Researcher: The site on our target, the bacterial large ribosomal subunit protein uL18, poses a mixed chemical problem. Its strands expose aromatic and aliphatic side chains among polar ones, with charged loops nearby, and a helical minibinder of 83 residues has to suit them all.

The target sequence is: MSAQTTVRRKLRTRRKVRVAAAERPRLSVFRSSKHIYAQIIDDSKGVTLASASSAAVKTGTKTDTAAAVGKALAEAATAKGVTKVVFDRGAYRYHGRVKALADAAREGGLDF

The starting binder is: SEKEAIKIIIKYIKILIRLAKEEAKKKGSKEAEFLSEYLEHMVRNYPGSLSRLIIAYNSALDILAKAGKDELLKELEKEVEKQ

Predicted complex (target, then binder):
């Protein structure tokens, strides 16, 4: 068995604790000096429906990369029929790379 | 209990952070570098949220699997089993 499968099996019971469901999946953003990452999370199931990161997508400036990540996220999400989400920027301001990601995600078809 | 589950997942996440930092340093892996930063952020900012910690851990495993980091994942399994 793979390490991934074993860990998932050990944690399976804990996922049932998450019973409160949001009506829309949550678009969650993480940002560091070098990276930006976004995922769309179904909190009722405790799973990520789509994700994109600057580790896999790089182009131009950091802001250009953030836009590329937002576009990639929207493509992955819409391919799974997910379009309506709630934007969860956490403690980050709606500015700079976070804004570039969000704008690109909207242009790619996400509604938030 | 939920508090015991949080302790367990944080322990597993910390093992993964260490292994990811070693992978980034030794092999220059950008995925491992990113994941160590992301996971540290999640433990620091959401130490009481079982759901967020589980999602972060599972997301990291999926990213590592897609990046072909099978040896790192095998080492993680070995260390987790010792807990």
């Amino acid at each position: 068995m793979s390490a991934q499968t074993t860990v998932r099996r050990k944690l399976r019971t804990r996922r049932k604790v998450r019973v409160a469901a949001a009506e829309r999946p949550r678009l969650s953003v993480f940002r560091s000096s070098k990276h930006i990452y976004a995922q769309i999370i179904d909190d009722s199931k405790g799973v990520t429906l789509a994700s994109a990161s600057s580790a896999a997508v790089k182009t131009g400036t950091k802001t250009d990369t953030a836009a590329a990540v937002g576009k990639a996220l929207a493509e992955a999400a819409t391919a799974k029929g997910v379009t309506k989400v709630v934007f969860d920027r956490g403690a980050y301001r709606y500015h700079g790379r976070v804004k570039a990601l969000a704008d690109a995600a909207r242009e790619g078809g996400l509604d938030f | 209990s939920e508090k015991e589950a949080i302790k367990i997942i944080i322990k597993y996440i910390k093992i993964l952070i260490r292994l990811a930092k070693e992978e980034a340093k030794k092999k220059g892996s950008k995925e491992a570098e990113f994941l160590s930063e992301y996971l540290e952020h999640m433990v620091r900012n959401y130490p009481g949220s079982l759901s967020r910690l589980i999602i972060a851990y599972n997301s990291a495993l999926d990213i590592l699997a897609k990046a072909g980091k099978d040896e790192l994942l095998k080492e993680l399994e070995k260390e987790v089993e010792k807990q």

Modeller: Every structure and outcome here is computed, not measured in an assay. The binder's helix 2 lies across target F30, H35 and Y37, while helix 3 reaches target Q39, I41 and T48. Each candidate is made from the running best and compared with it.

Researcher: What consequence does Y38F have for binding?

Modeller: Binding is predicted to become weaker, so the starting design stays. Binder Y38, in helix 2, rests against target F30 and Y37 and hydrogen bonds to target Q39. The candidate has no reliable pose, but phenylalanine lacks only the hydroxyl, which suggests that this polar link matters.

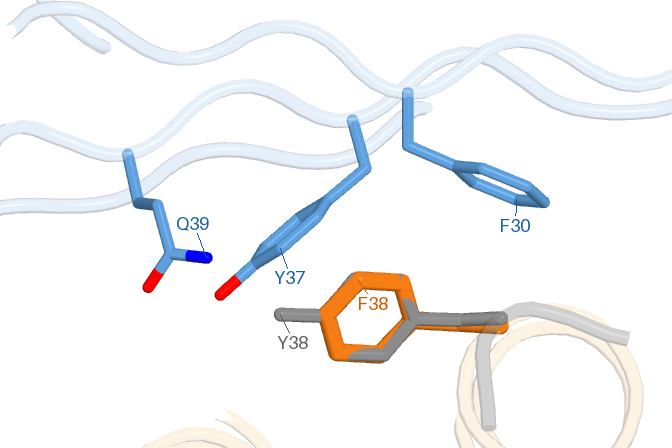
Y38F beside target F30, Y37 and Q39, with the old side chain gray, the new one orange and target residues blue. Here and below, any dashes link polar atoms that lie close in one sampled model; a bond that most other predictions lack is treated as absent in the text.

Researcher: True or false: the E37F candidate binds less tightly than the running best.

Modeller: True, it is predicted to bind less tightly. Binder E37, also in helix 2, hydrogen bonds to S32 in a target loop. Phenylalanine cannot make that bond, a plausible cost, though the candidate's placement is too uncertain to show what the ring does instead.

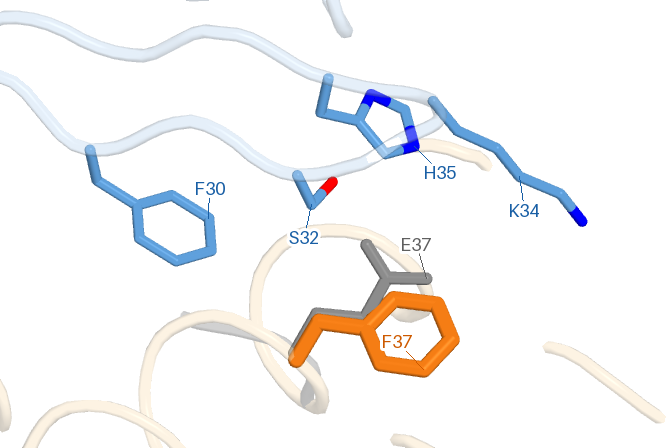
E37F laid onto the earlier design's pose, with target F30, S32, K34 and H35.

Researcher: I only have budget for candidates that improve binding. Does F34M qualify?

Modeller: It qualifies: predicted binding goes up greatly, and this becomes the running best. In helix 2, binder F34 touches target F30, H35, Y37, S53 and A55, whereas methionine keeps just H35 and Y37. Binder E37 now leans on target F30, and binder S59 loses its hydrogen bond to target T48. Those contacts hardly explain the gain, but a flexible chain may let the helix settle better than a rigid ring does.

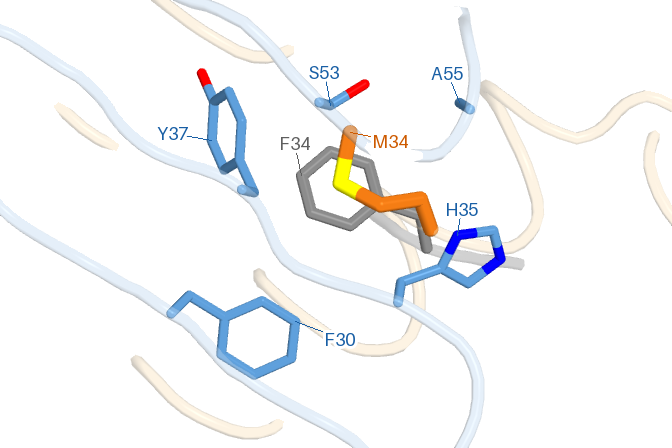
F34M with target F30, H35, Y37, S53 and A55.

Researcher: Is the Y38K candidate a stronger binder?

Modeller: No, it is predicted to be much weaker, and we keep the F34M design. No dependable pose emerges. Lysine can donate hydrogen bonds, but it gives up the ring lying against target F30 and Y37 and adds a charge. Taken with Y38F, this suggests the position needs both ring and hydroxyl.

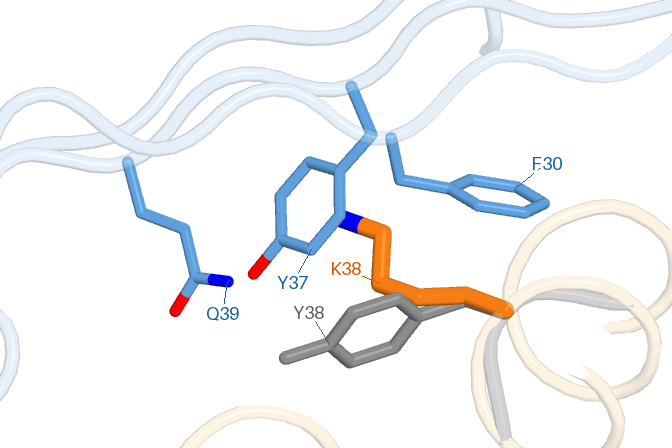
Y38K laid onto the earlier design's pose, with target F30, Y37 and Q39.

Researcher: Do E31A and E33K together make this a weaker binder?

Modeller: Yes, far weaker in the prediction, with no settled pose. Both sit in helix 2. Binder E31 only grazes target A55, while binder E33 forms a salt bridge with target K34 and a hydrogen bond to H35. Putting a lysine opposite a lysine is the likelier problem, but the replacements are not separated.

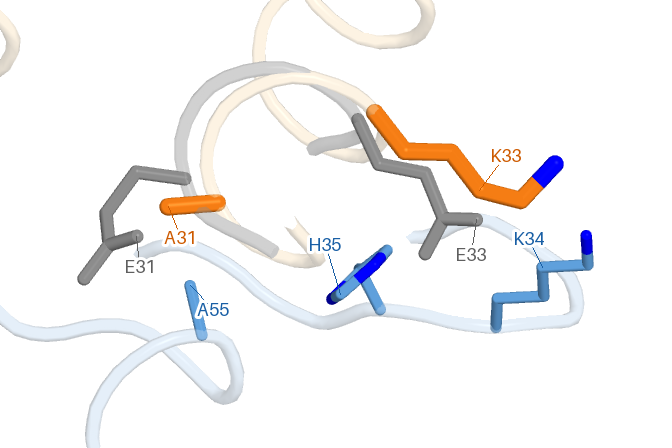
E33K and E31A laid onto the earlier design's pose, with target K34, H35 and A55.

Researcher: Good or bad for binding: K30Y?

Modeller: Bad, by the prediction. Binder K30, in helix 2, rests on target A55, and tyrosine lies against target H35 instead. Binder M34 gains contact with target S53, and binder S59 regains its bond to target T48. The contacts don't account for the loss, though an aromatic ring may be a poor match for this lysine-flanked edge.

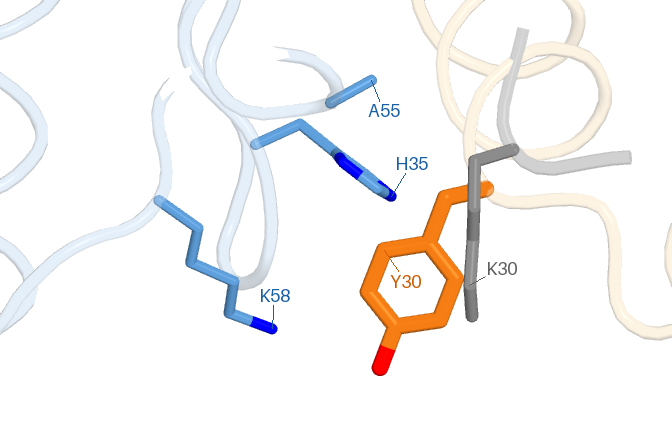
K30Y with target H35, A55 and K58.

Researcher: What do E33A and Q83E together do to binding?

Modeller: Predicted binding becomes much weaker, and the pose is unresolved. Alanine cannot supply binder E33's links to target K34 and H35. Binder Q83, at the chain's end, has a backbone hydrogen bond with target Q4. Two damaging pairs now share the loss of E33, which implicates it without isolating it.

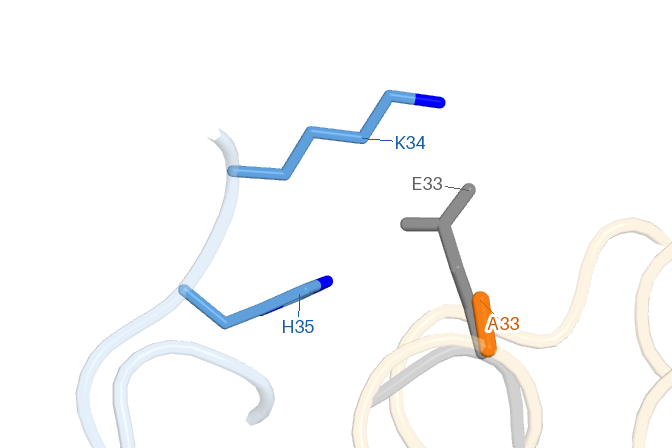
E33A laid onto the earlier design's pose, with target K34 and H35.

Researcher: True or false: the candidate with I9V and K30F binds less tightly than the running best.

Modeller: True, weaker binding is expected. In helix 1, binder I9 only brushes target V7, and valine sits more closely against it. Phenylalanine at binder position 30 keeps the contact with target A55, and binder M34 again reaches target S53. Nothing there explains the decline or assigns it to either replacement, although it echoes K30Y.

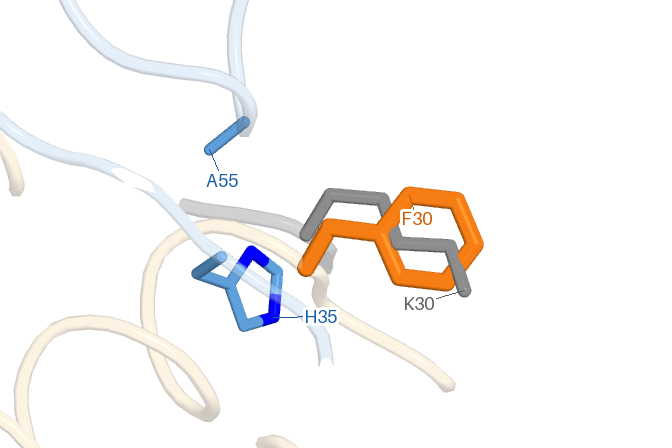
K30F with target H35 and A55.

Researcher: Does I55M earn a place in my budget for improvements?

Modeller: It doesn't; predicted binding goes down. Binder I55, in helix 3, nestles against target I41 and G46, and methionine keeps only I41. Contacts gained elsewhere, binder E33 with target H35 and binder S59 with target T48, don't compensate. A compact, branched side chain probably fits this patch better.

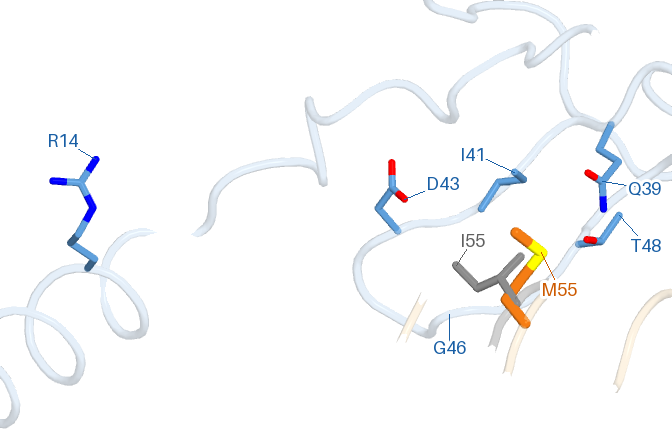
I55M with target R14, Q39, I41, D43, G46 and T48.

Researcher: Is the I8L candidate a stronger binder?

Modeller: No, it is predicted to bind about as well, so the running best stays. Binder I8, in helix 1, touches target A3, Q4 and V7. Leucine makes no lasting contact, while binder S59 recovers its bond to target T48. That packing against the start of the target chain seems to contribute little.

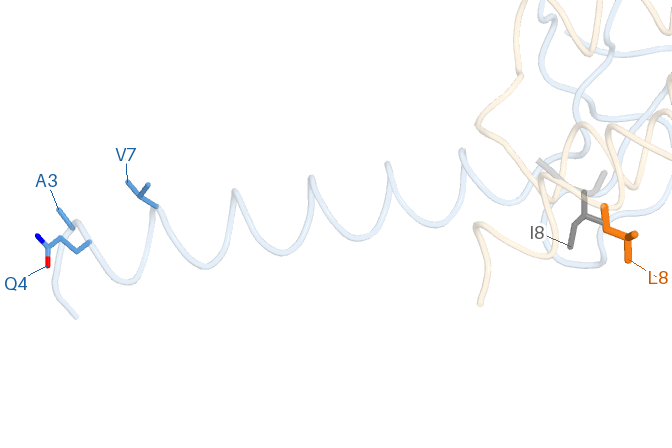
I8L with target A3, Q4 and V7.

Researcher: Does E37W make this a weaker binder?

Modeller: Yes, the prediction is much weaker, without a trustworthy pose. In the running best, binder E37 both lies against target F30 and hydrogen bonds to S32. Both aromatic replacements fare badly here, so a slim chain with a polar tip appears to suit this spot better than a ring.

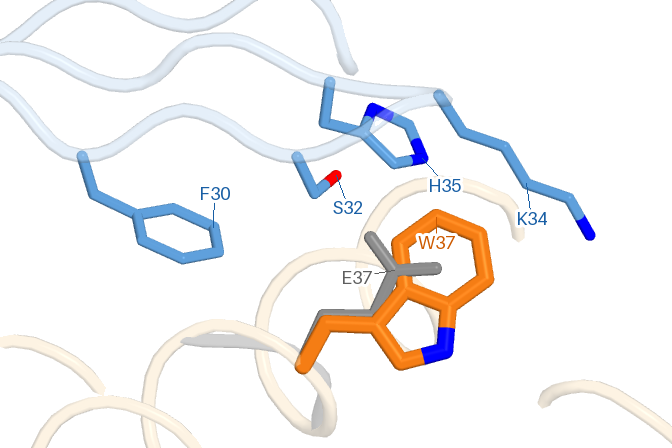
E37W laid onto the earlier design's pose, with target F30, S32, K34 and H35.

Researcher: Good or bad for binding: I55E?

Modeller: Very bad, as modelled, and the candidate cannot be placed with confidence. Target arginines lie nearby, but so does target D43, and isoleucine's actual partners are the nonpolar I41 and G46. Pressing a carboxylate onto them probably sheds water without compensation and sacrifices the close fit.

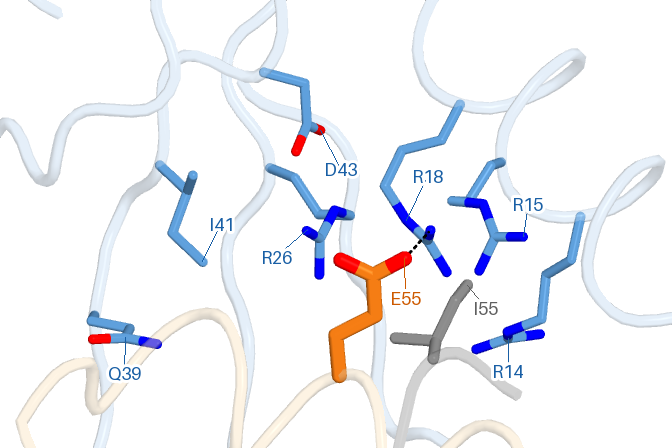
I55E with target R14, R15, R18, R26, Q39, I41 and D43.

Researcher: What consequence does S59N have?

Modeller: Binding is predicted to become far weaker. In the running best, binder S59 of helix 3 makes only glancing contact with target Y37, Q39 and T48. Asparagine hydrogen bonds to Y37 and presses on T48, and binder E33 gains contact with target H35, but binder I55 loses target I41. The extra bulk may prop the helix away from that hydrophobic patch.

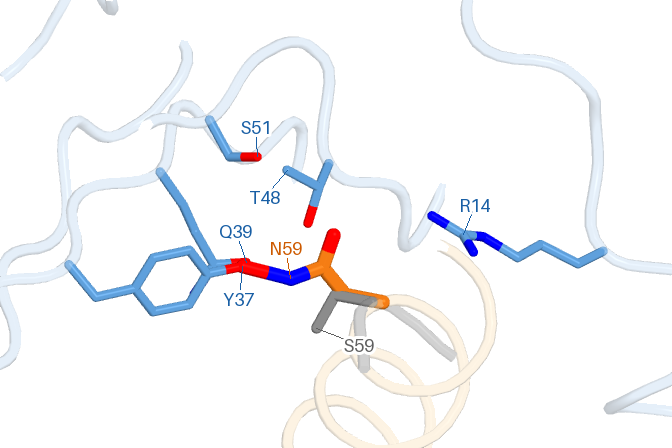
S59N with target R14, Y37, Q39, T48 and S51.

Researcher: True or false: I54M binds less tightly than the running best.

Modeller: True, according to the prediction. Binder I54, in helix 3, lies against target K10 and L11, while methionine finds no consistent partner. Losing that nonpolar contact is the probable cost, despite the return of the bond from binder S59 to target T48.

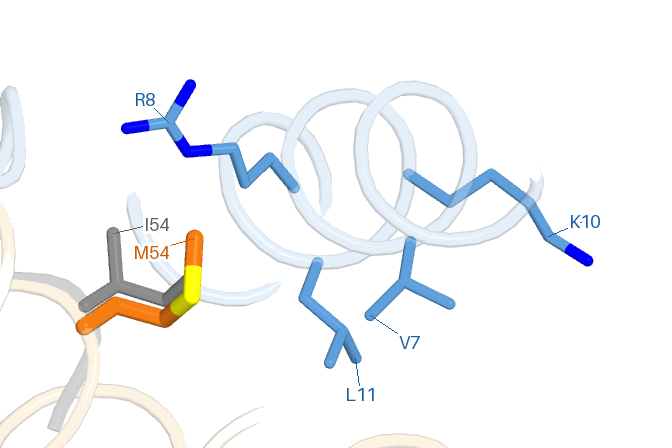
I54M with target V7, R8, K10 and L11.

Researcher: Does R52L qualify for my improvements budget?

Modeller: It doesn't; computed binding goes down. Binder R52, in helix 3, sits near the like charge of target R26. Leucine removes that apparent repulsion and scarcely reaches R26. Target D88 is also close, so the arginine may offer an attraction that leucine cannot.

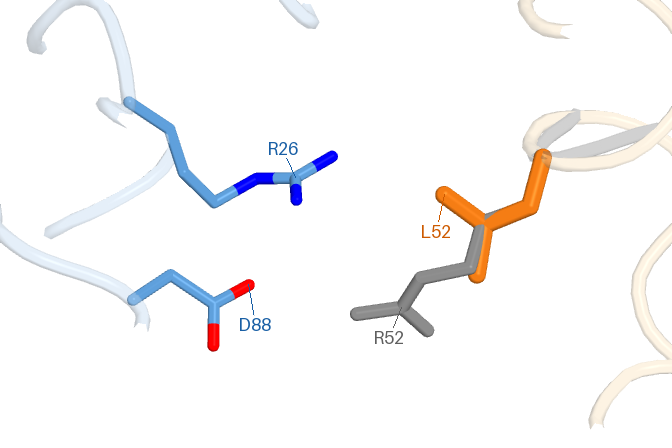
R52L with target R26 and D88.

Researcher: Is the K30E candidate a stronger binder?

Modeller: Yes, it is predicted to be stronger, and it becomes the running best, with F34M retained. Glutamate keeps lysine's contact with target A55 and adds salt bridges to target K34 and K58. Binder M34 reaches target S53 and binder S59 bonds to target T48, but both also happen with K30Y. That points to charge pairing, which neither aromatic could offer, as the benefit.

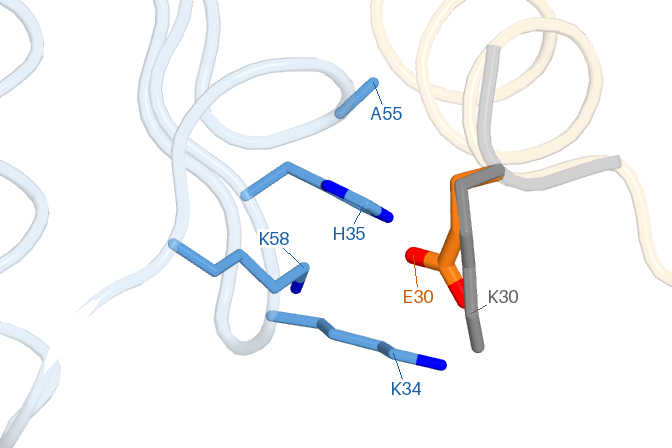
K30E with target K34, H35, A55 and K58.

Researcher: Do S51R and I63E together make this a weaker binder?

Modeller: No, a stronger one in the prediction, and both carry forward into the running best. Both are in helix 3. Binder S51 has no regular partner, whereas arginine lies against target D43 and hydrogen bonds to its backbone. Binder I63 rests on target Y37; glutamate preserves that contact and adds hydrogen bonds to target Y37 and S51. The pose shifts, and binder E31 settles against target A55. Either new polar anchor could be responsible, so the credit belongs to the pair.

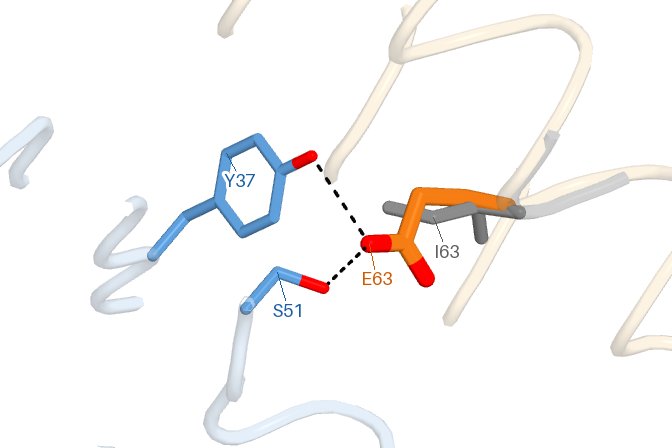
I63E with target Y37 and S51.

Researcher: Good or bad for binding: S59M?

Modeller: Very bad, in the prediction, so the running best stands. Binder S59 now hydrogen bonds to target Q39 and T48, and methionine trades those bonds for packing against Y37, Q39 and T48. The pose moves, and binder E30, E31 and M34 lose contact with target H35, A55 and S53, respectively. As with asparagine, a larger side chain seems to act as a wedge.

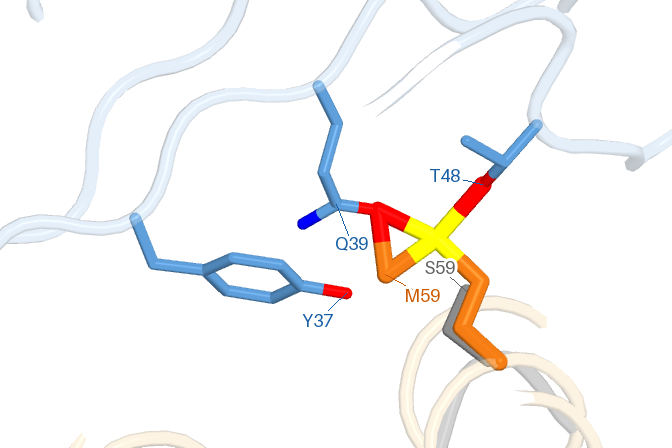
S59M with the old binder laid onto the new pose, beside target Y37, Q39 and T48.

Researcher: Which design comes out best overall?

Modeller: The one carrying K30E, F34M, S51R and I63E. It has a confidently modelled interface and is predicted to bind far better than the start.

Its sequence is: SEKEAIKIIIKYIKILIRLAKEEAKKKGSEEAEMLSEYLEHMVRNYPGSLRRLIIAYNSALDELAKAGKDELLKELEKEVEKQ

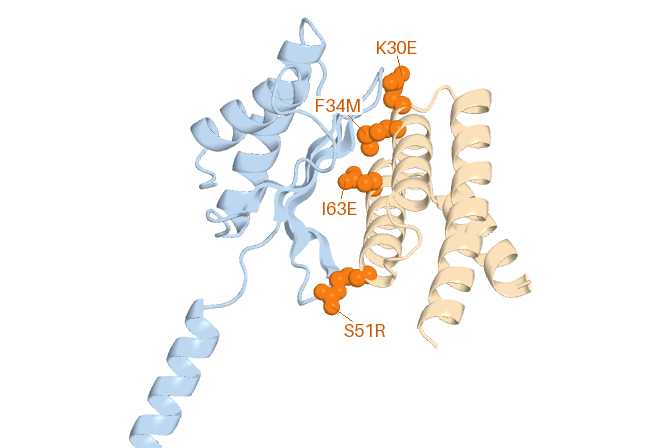
The final complex, with the target pale blue, the binder pale orange and side chains that differ from the start as orange spheres.

Researcher: So what does this target want from a binder?

Modeller: On the binder's helix 2, the predictions favor methionine at 34 against target H35 and Y37, and tyrosine at 38, its ring on target F30 and Y37 and its hydroxyl toward Q39. Around them they favor glutamates: at 30 facing target K58, at 37 reaching target S32, and probably at 33, pairing with target K34 and H35.

On helix 3, they favor isoleucines at 54 and 55, the latter against target I41 and G46, and a small serine at 59 beside target Q39 and T48. Arginine is preferred to leucine at 52, where it forms a salt bridge with target D88 in the final design. Arginine at 51 and glutamate at 63 are supported as a pair.

They count against aromatic rings at binder positions 30 and 37, an acid at 55, extra bulk at 59, and giving up the tyrosine at 38. Added contacts alone are a poor guide: the predictions favor side chains that match the local charge and leave both helices room to sit against the target.